# Designing a minibinder against a WYL domain protein

The target was a WYL domain-containing protein from Rossellomorea marisflavi, possibly just one domain of it. Its site consisted mainly of β-strands, with hydrophobic side chains and exposed backbone, bordered by loops and a helical segment.

Target sequence: MKLIALSQNEGIKIDIIYFDGESFTKRKILVHHFTEQTVDAYCYLRKAPRTFKTDGILAVSLDSHSLEERSG

Starting binder, 87 residues: NRRKKLMKEIKKFLSILENNPEFLVTPRAIKIFRIIAKMVKGSKEILKRFARVIRKILKEAKREDKEQAKKIQEVLEEIEKLLAELQ

None of these binders was made or assayed, so all structures and outcomes are computed. Each design was built on, and compared with, the best so far, called the incumbent. Mutations always refer to the binder.

## The two contacting helices

The first design was p.Leu17Arg + p.Arg28Leu. Binder Leu17 had packed on target Ile17, while binder Arg28 formed a salt bridge with target Asp55. For this variant, predicted affinity fell sharply. No reliable pose emerged. Putting a charge against a hydrophobic residue and removing a salt bridge were both plausible causes.

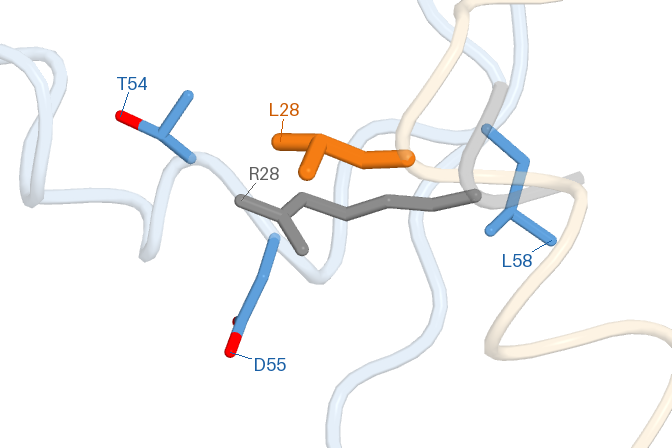
The p.Arg28Leu mutation near target Thr54, Asp55 and Leu58, with the old side chain gray, the new one orange and target residues blue. Each close-up shows one of several predicted models, with close polar atoms joined by dashes; the discussion ignores those that don't recur across predictions.

Next came p.Glu9Tyr + p.Arg28His. Binder Glu9 had rested on target Ser23 and Phe24, hydrogen-bonding to the latter's backbone, and Arg28 had its salt bridge. When we introduced the pair, we saw much looser modelled binding. Tyr9 only grazed target Glu22 and Phe24, His28 touched target Asp55 without a salt bridge, and binder Lys12 lost its bond to the target Phe24 backbone. Losing these polar links together probably hurt.

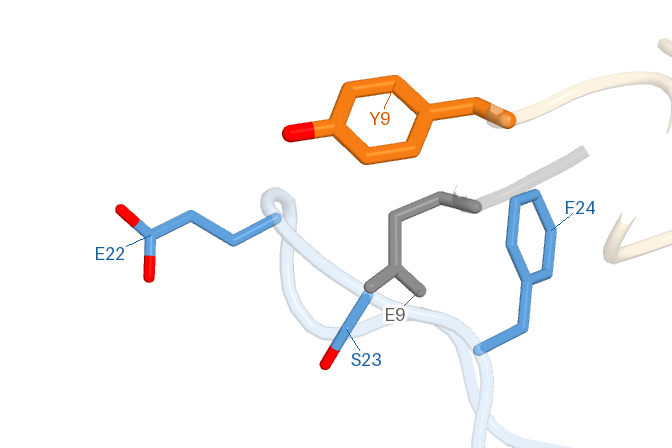
The p.Glu9Tyr mutation beside target Glu22, Ser23 and Phe24.

In p.Phe13Val + p.Ile16Leu, the original Phe13 had contacted target Ile17, Phe24 and Leu58, and Ile16 had contacted target Ile17, Thr25 and Lys26. Introducing these mutations lowered predicted binding. Val13 reached only target Phe24, and Leu16 only target Ile17, suggesting an underfilled hydrophobic patch.

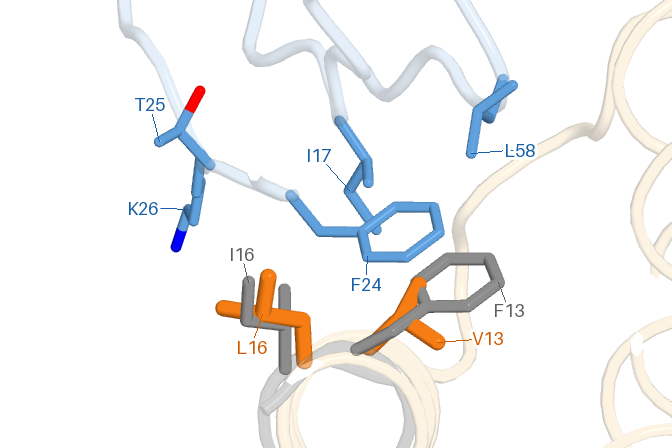
The p.Ile16Leu and p.Phe13Val mutations among target Ile17, Phe24, Thr25, Lys26 and Leu58.

The design p.Glu9Met + p.Glu22Asp replaced the backbone-bonding Glu9 and a loop residue that brushed target Ser61. It was computed to be affinity-lowering. Asp22 stayed peripheral, while Met9 packed on target Phe24 without the hydrogen bond, whose loss was the likelier cause.

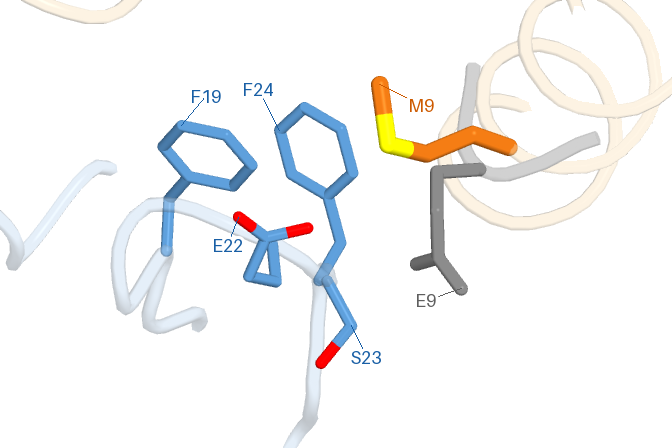
The p.Glu9Met mutation near target Phe19, Glu22, Ser23 and Phe24.

Mutant p.Arg28Ser + p.Arg34Tyr changed the salt-bridging Arg28 and a helix 2 residue with no lasting target contact. Predicted binding was enhanced, and this became the incumbent. Ser28 packed on target Asp55 and hydrogen-bonded to its backbone, while Tyr34 made no persistent contact. The salt bridge was therefore dispensable. A short hydroxyl side chain may have suited this spot, though neither mutation was tried alone.

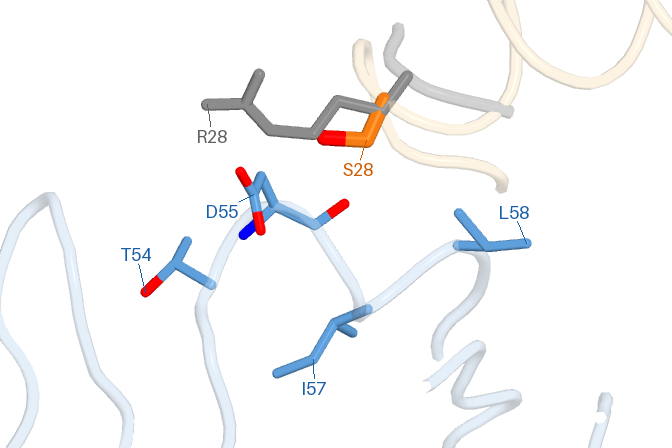
The p.Arg28Ser mutation near target Thr54, Asp55, Ile57 and Leu58.

## The connecting loop and its neighbours

In p.Leu24Val + p.Val25Trp, binder Leu24 had paired backbone to backbone with target Val60, and Val25 had lightly touched target Leu58 and Ala59. Predicted affinity fell relative to the incumbent. Val24 kept the pairing and Trp25 packed on target Ile17, Leu58 and Ala59, but binder Leu17 lost target Ile17 and binder Thr26 lost its packing on target Ile57. The bulky indole may have displaced its neighbours.

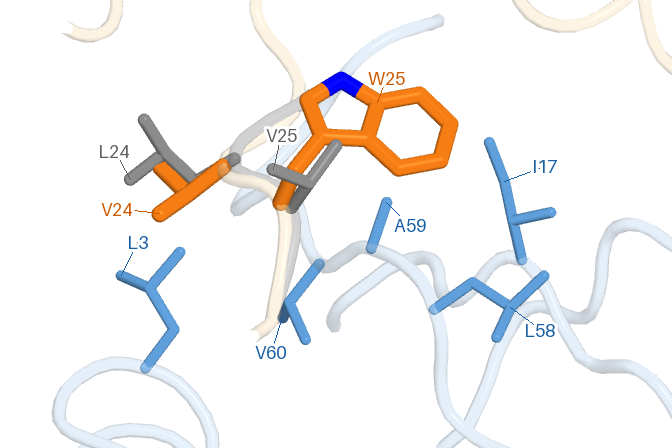
The p.Leu24Val and p.Val25Trp mutations near target Leu3, Ile17, Leu58, Ala59 and Val60.

Then came p.Ile16Met + p.Phe23Met. In the incumbent, Ile16 lay against target Ile17 and Lys26, and Phe23 covered target Asp15, Ile16, Ile17, Lys26, Ala59, Val60 and Ser61. With both introduced, we saw tighter modelled binding, and both were carried forward. Met16 contacted target Ile17, Phe24 and Thr25, and Met23 kept all its predecessor's partners except Lys26. Flexible methionines perhaps fitted the strand surface better, although the credit could not be divided.

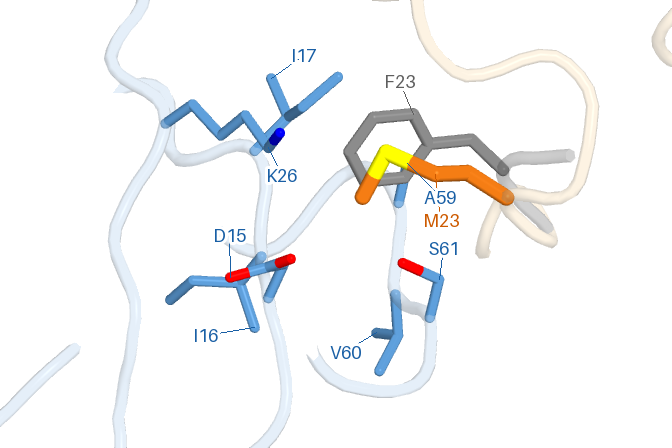
The p.Phe23Met mutation against target Asp15, Ile16, Ile17, Lys26, Ala59, Val60 and Ser61.

## The rim of the interface

The design p.Glu9Tyr + p.Glu64Gln again replaced Glu9, which bonded to target Phe24, along with a helix 3 residue lacking stable contact. Introducing them reduced predicted binding. Tyr9 packed on target Glu22 and Phe24 but bonded to the Glu22 backbone instead, and Gln64 skimmed target Leu3. Binder Ile32 lost contact with target Phe19 and Phe24, so the ring may have shifted how the helices sat.

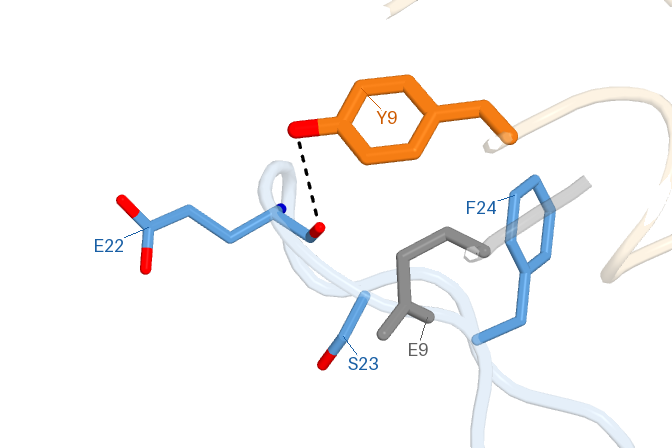
The p.Glu9Tyr mutation alongside target Glu22, Ser23 and Phe24.

In p.Lys5Arg + p.Ala29Gly, Lys5 had no regular partner and Ala29 had packed on target Leu58. The variant was computed to be affinity-preserving, and the incumbent stayed. Arg5 found no partner either, Gly29 hardly reached target Leu58, and binder Ile32 lost target Phe19. Those packing contacts apparently contributed little.

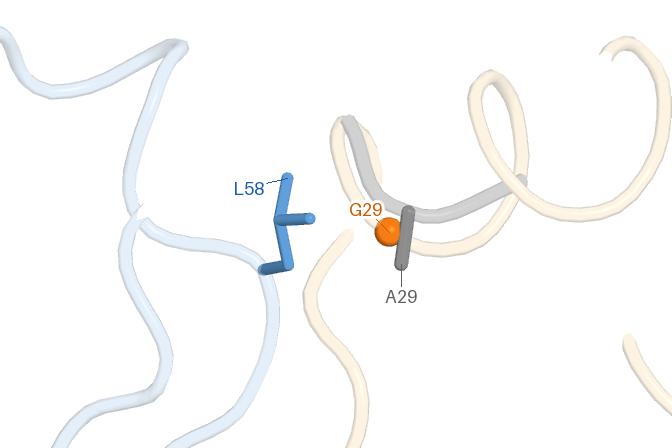
The p.Ala29Gly mutation next to target Leu58.

Mutant p.Lys12Met + p.Asn19Arg replaced Lys12, which bonded to the target Phe24 backbone, and Asn19, which had no consistent contact. Predicted binding was preserved, and the incumbent was kept. Neither new residue engaged the target steadily, suggesting that the lysine's bond was expendable.

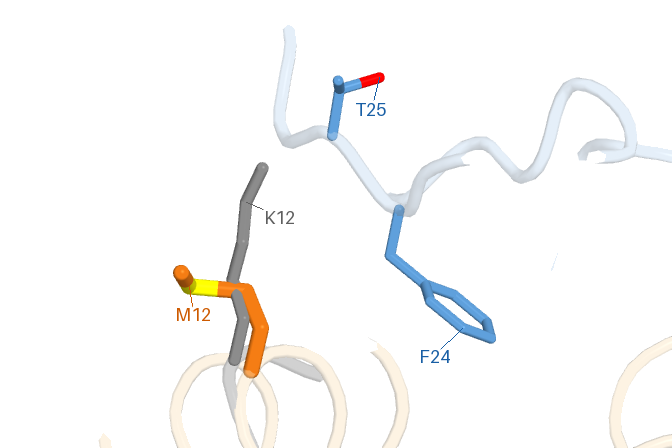
The p.Lys12Met mutation near target Phe24 and Thr25.

Next was p.Leu24Asp + p.Glu64Arg, altering the backbone partner of target Val60 and the unengaged Glu64. Predicted affinity stayed level, leaving the incumbent in place. Asp24 kept the pairing and Arg64 remained unengaged, though binder Leu17 lost target Ile17. A main-chain bond needs no particular side chain, which probably explained the tolerance.

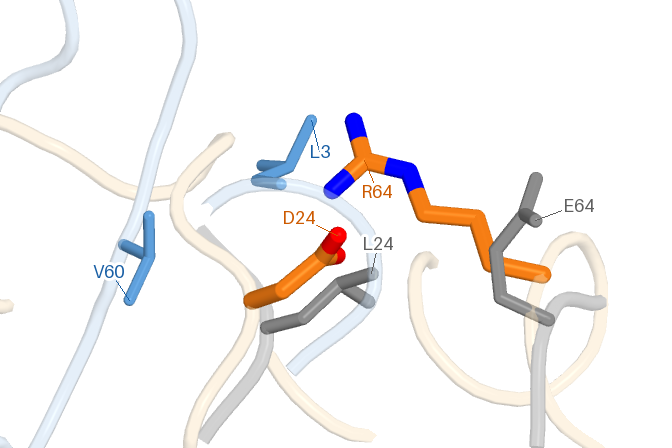
The p.Leu24Asp and p.Glu64Arg mutations with target Leu3 and Val60.

In p.Glu9Asp + p.Asn20Gln, Glu9 had bonded to target Phe24 and the loop's Asn20 to target Lys26. On introducing the pair, we saw looser modelled binding. Gln20 bonded to target Asp15, Lys26 and Ser61, but Asp9 kept only packing on target Phe24. Aspartate was probably too short for the backbone bond, and the added loop bonds did not rescue the design.

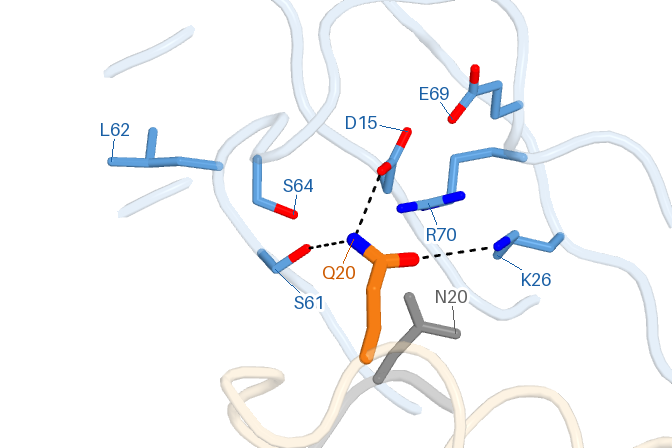
The p.Asn20Gln mutation among target Asp15, Lys26, Ser61, Leu62, Ser64, Glu69 and Arg70.

## The hydrophobic centre

The design p.Phe13Trp + p.Met16Asp changed two residues that shared target Ile17 and Phe24, with Phe13 also reaching target Leu58 and Met16 target Thr25. Introducing them greatly lowered predicted binding. The model gave no trustworthy pose. An oversized ring, a carboxylate in a nonpolar patch, or both could have been responsible.

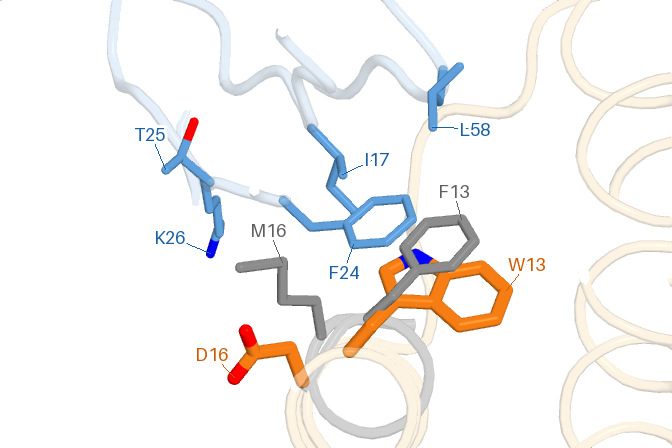
The p.Phe13Trp and p.Met16Asp mutations laid onto the earlier design's pose, near target Ile17, Phe24, Thr25, Lys26 and Leu58.

In p.Lys12Leu + p.Ile32Leu, Lys12 had its bond to target Phe24, and Ile32 had packed on target Phe19, Phe24 and Leu58. The variant was computed to be affinity-preserving, so the incumbent remained. Leu12 just brushed target Phe24, while Leu32 held target Phe24 and Leu58. A similar aliphatic side chain seemed sufficient at position 32.

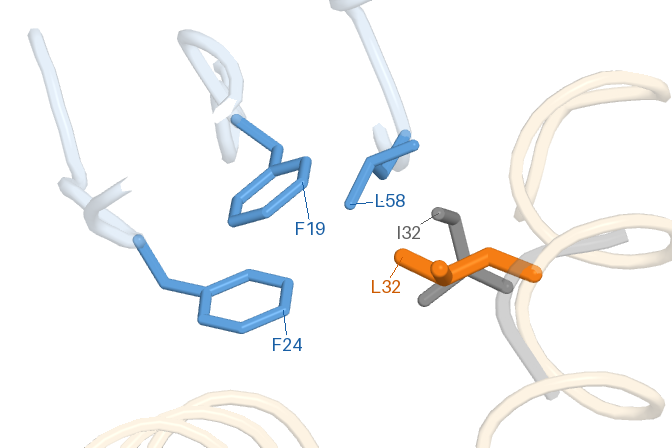
The p.Ile32Leu mutation facing target Phe19, Phe24 and Leu58.

Mutant p.Phe13His + p.Leu24Trp replaced the ring spanning target Ile17, Phe24 and Leu58, plus the backbone partner of target Val60. Predicted binding was diminished. Trp24 kept the pairing, but His13 no longer reached target Leu58, and binder Leu17 lost target Ile17. The smaller, more polar imidazole probably suited the patch poorly.

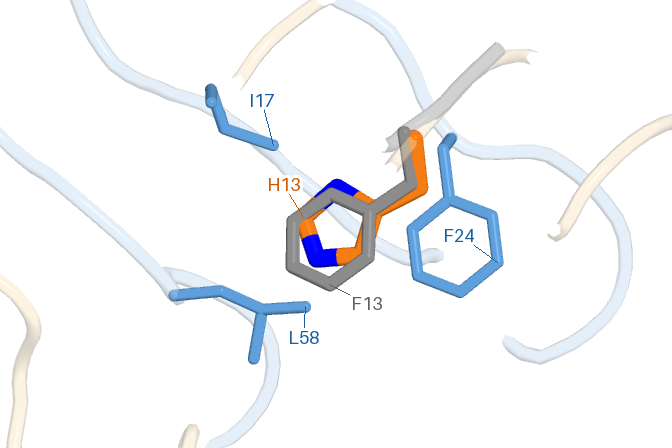
The p.Phe13His mutation among target Ile17, Phe24 and Leu58.

The design p.Phe13Tyr + p.Met16Ile altered that same ring and the methionine lying on target Ile17, Phe24 and Thr25. Predicted affinity fell steeply. Tyr13 kept the phenylalanine's partners, Ile16 traded target Phe24 for Lys26, and binder Ile32 lost target Phe19. These modest contact changes did not explain so large a drop. Burying a hydroxyl may have been costly, compounded by undoing the earlier methionine mutation.

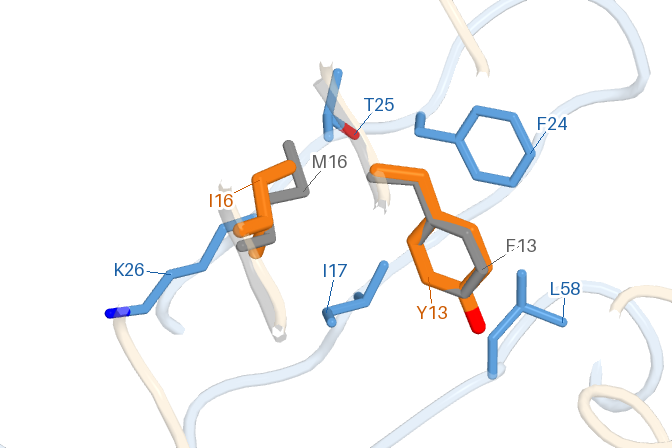
The p.Met16Ile and p.Phe13Tyr mutations near target Ile17, Phe24, Thr25, Lys26 and Leu58.

## What this target wants

The best design carried p.Ile16Met + p.Phe23Met + p.Arg28Ser + p.Arg34Tyr. It had a confidently modelled interface and was predicted to bind far better than the starting binder.

Final sequence: NRRKKLMKEIKKFLSMLENNPEMLVTPSAIKIFYIIAKMVKGSKEILKRFARVIRKILKEAKREDKEQAKKIQEVLEEIEKLLAELQ

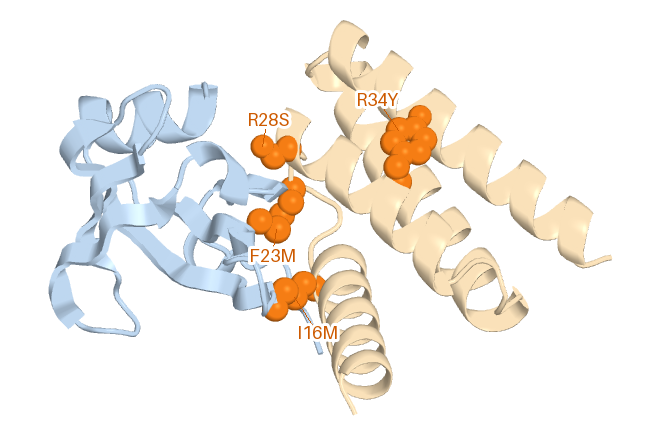
The whole final complex, with the target pale blue, the binder pale orange and side chains that differ from the start as orange spheres.

The predictions favored nonpolar coverage of target Ile17, Phe24 and Leu58, with phenylalanine at binder position 13, methionines at 16 and 23, and isoleucine or leucine at 32. Around that centre, they favored binder Glu9 bonding to the target Phe24 backbone and a small Ser28 bonding to the target Asp55 backbone. The binder loop paired its main chain with target Val60 through position 24 and with target Leu58 through Thr26, which was never varied. Binder positions 5, 12, 19 and 29 tolerated the changes tried, as did 24 and 64 in one design.

Every design that replaced binder Glu9 or Phe13 was predicted to bind worse, as were those with a charge at 16 or 17 or tryptophan at 25. Because mutations came in pairs, these are inferences, but the predictions favored avoiding such changes even when they brought extra contacts.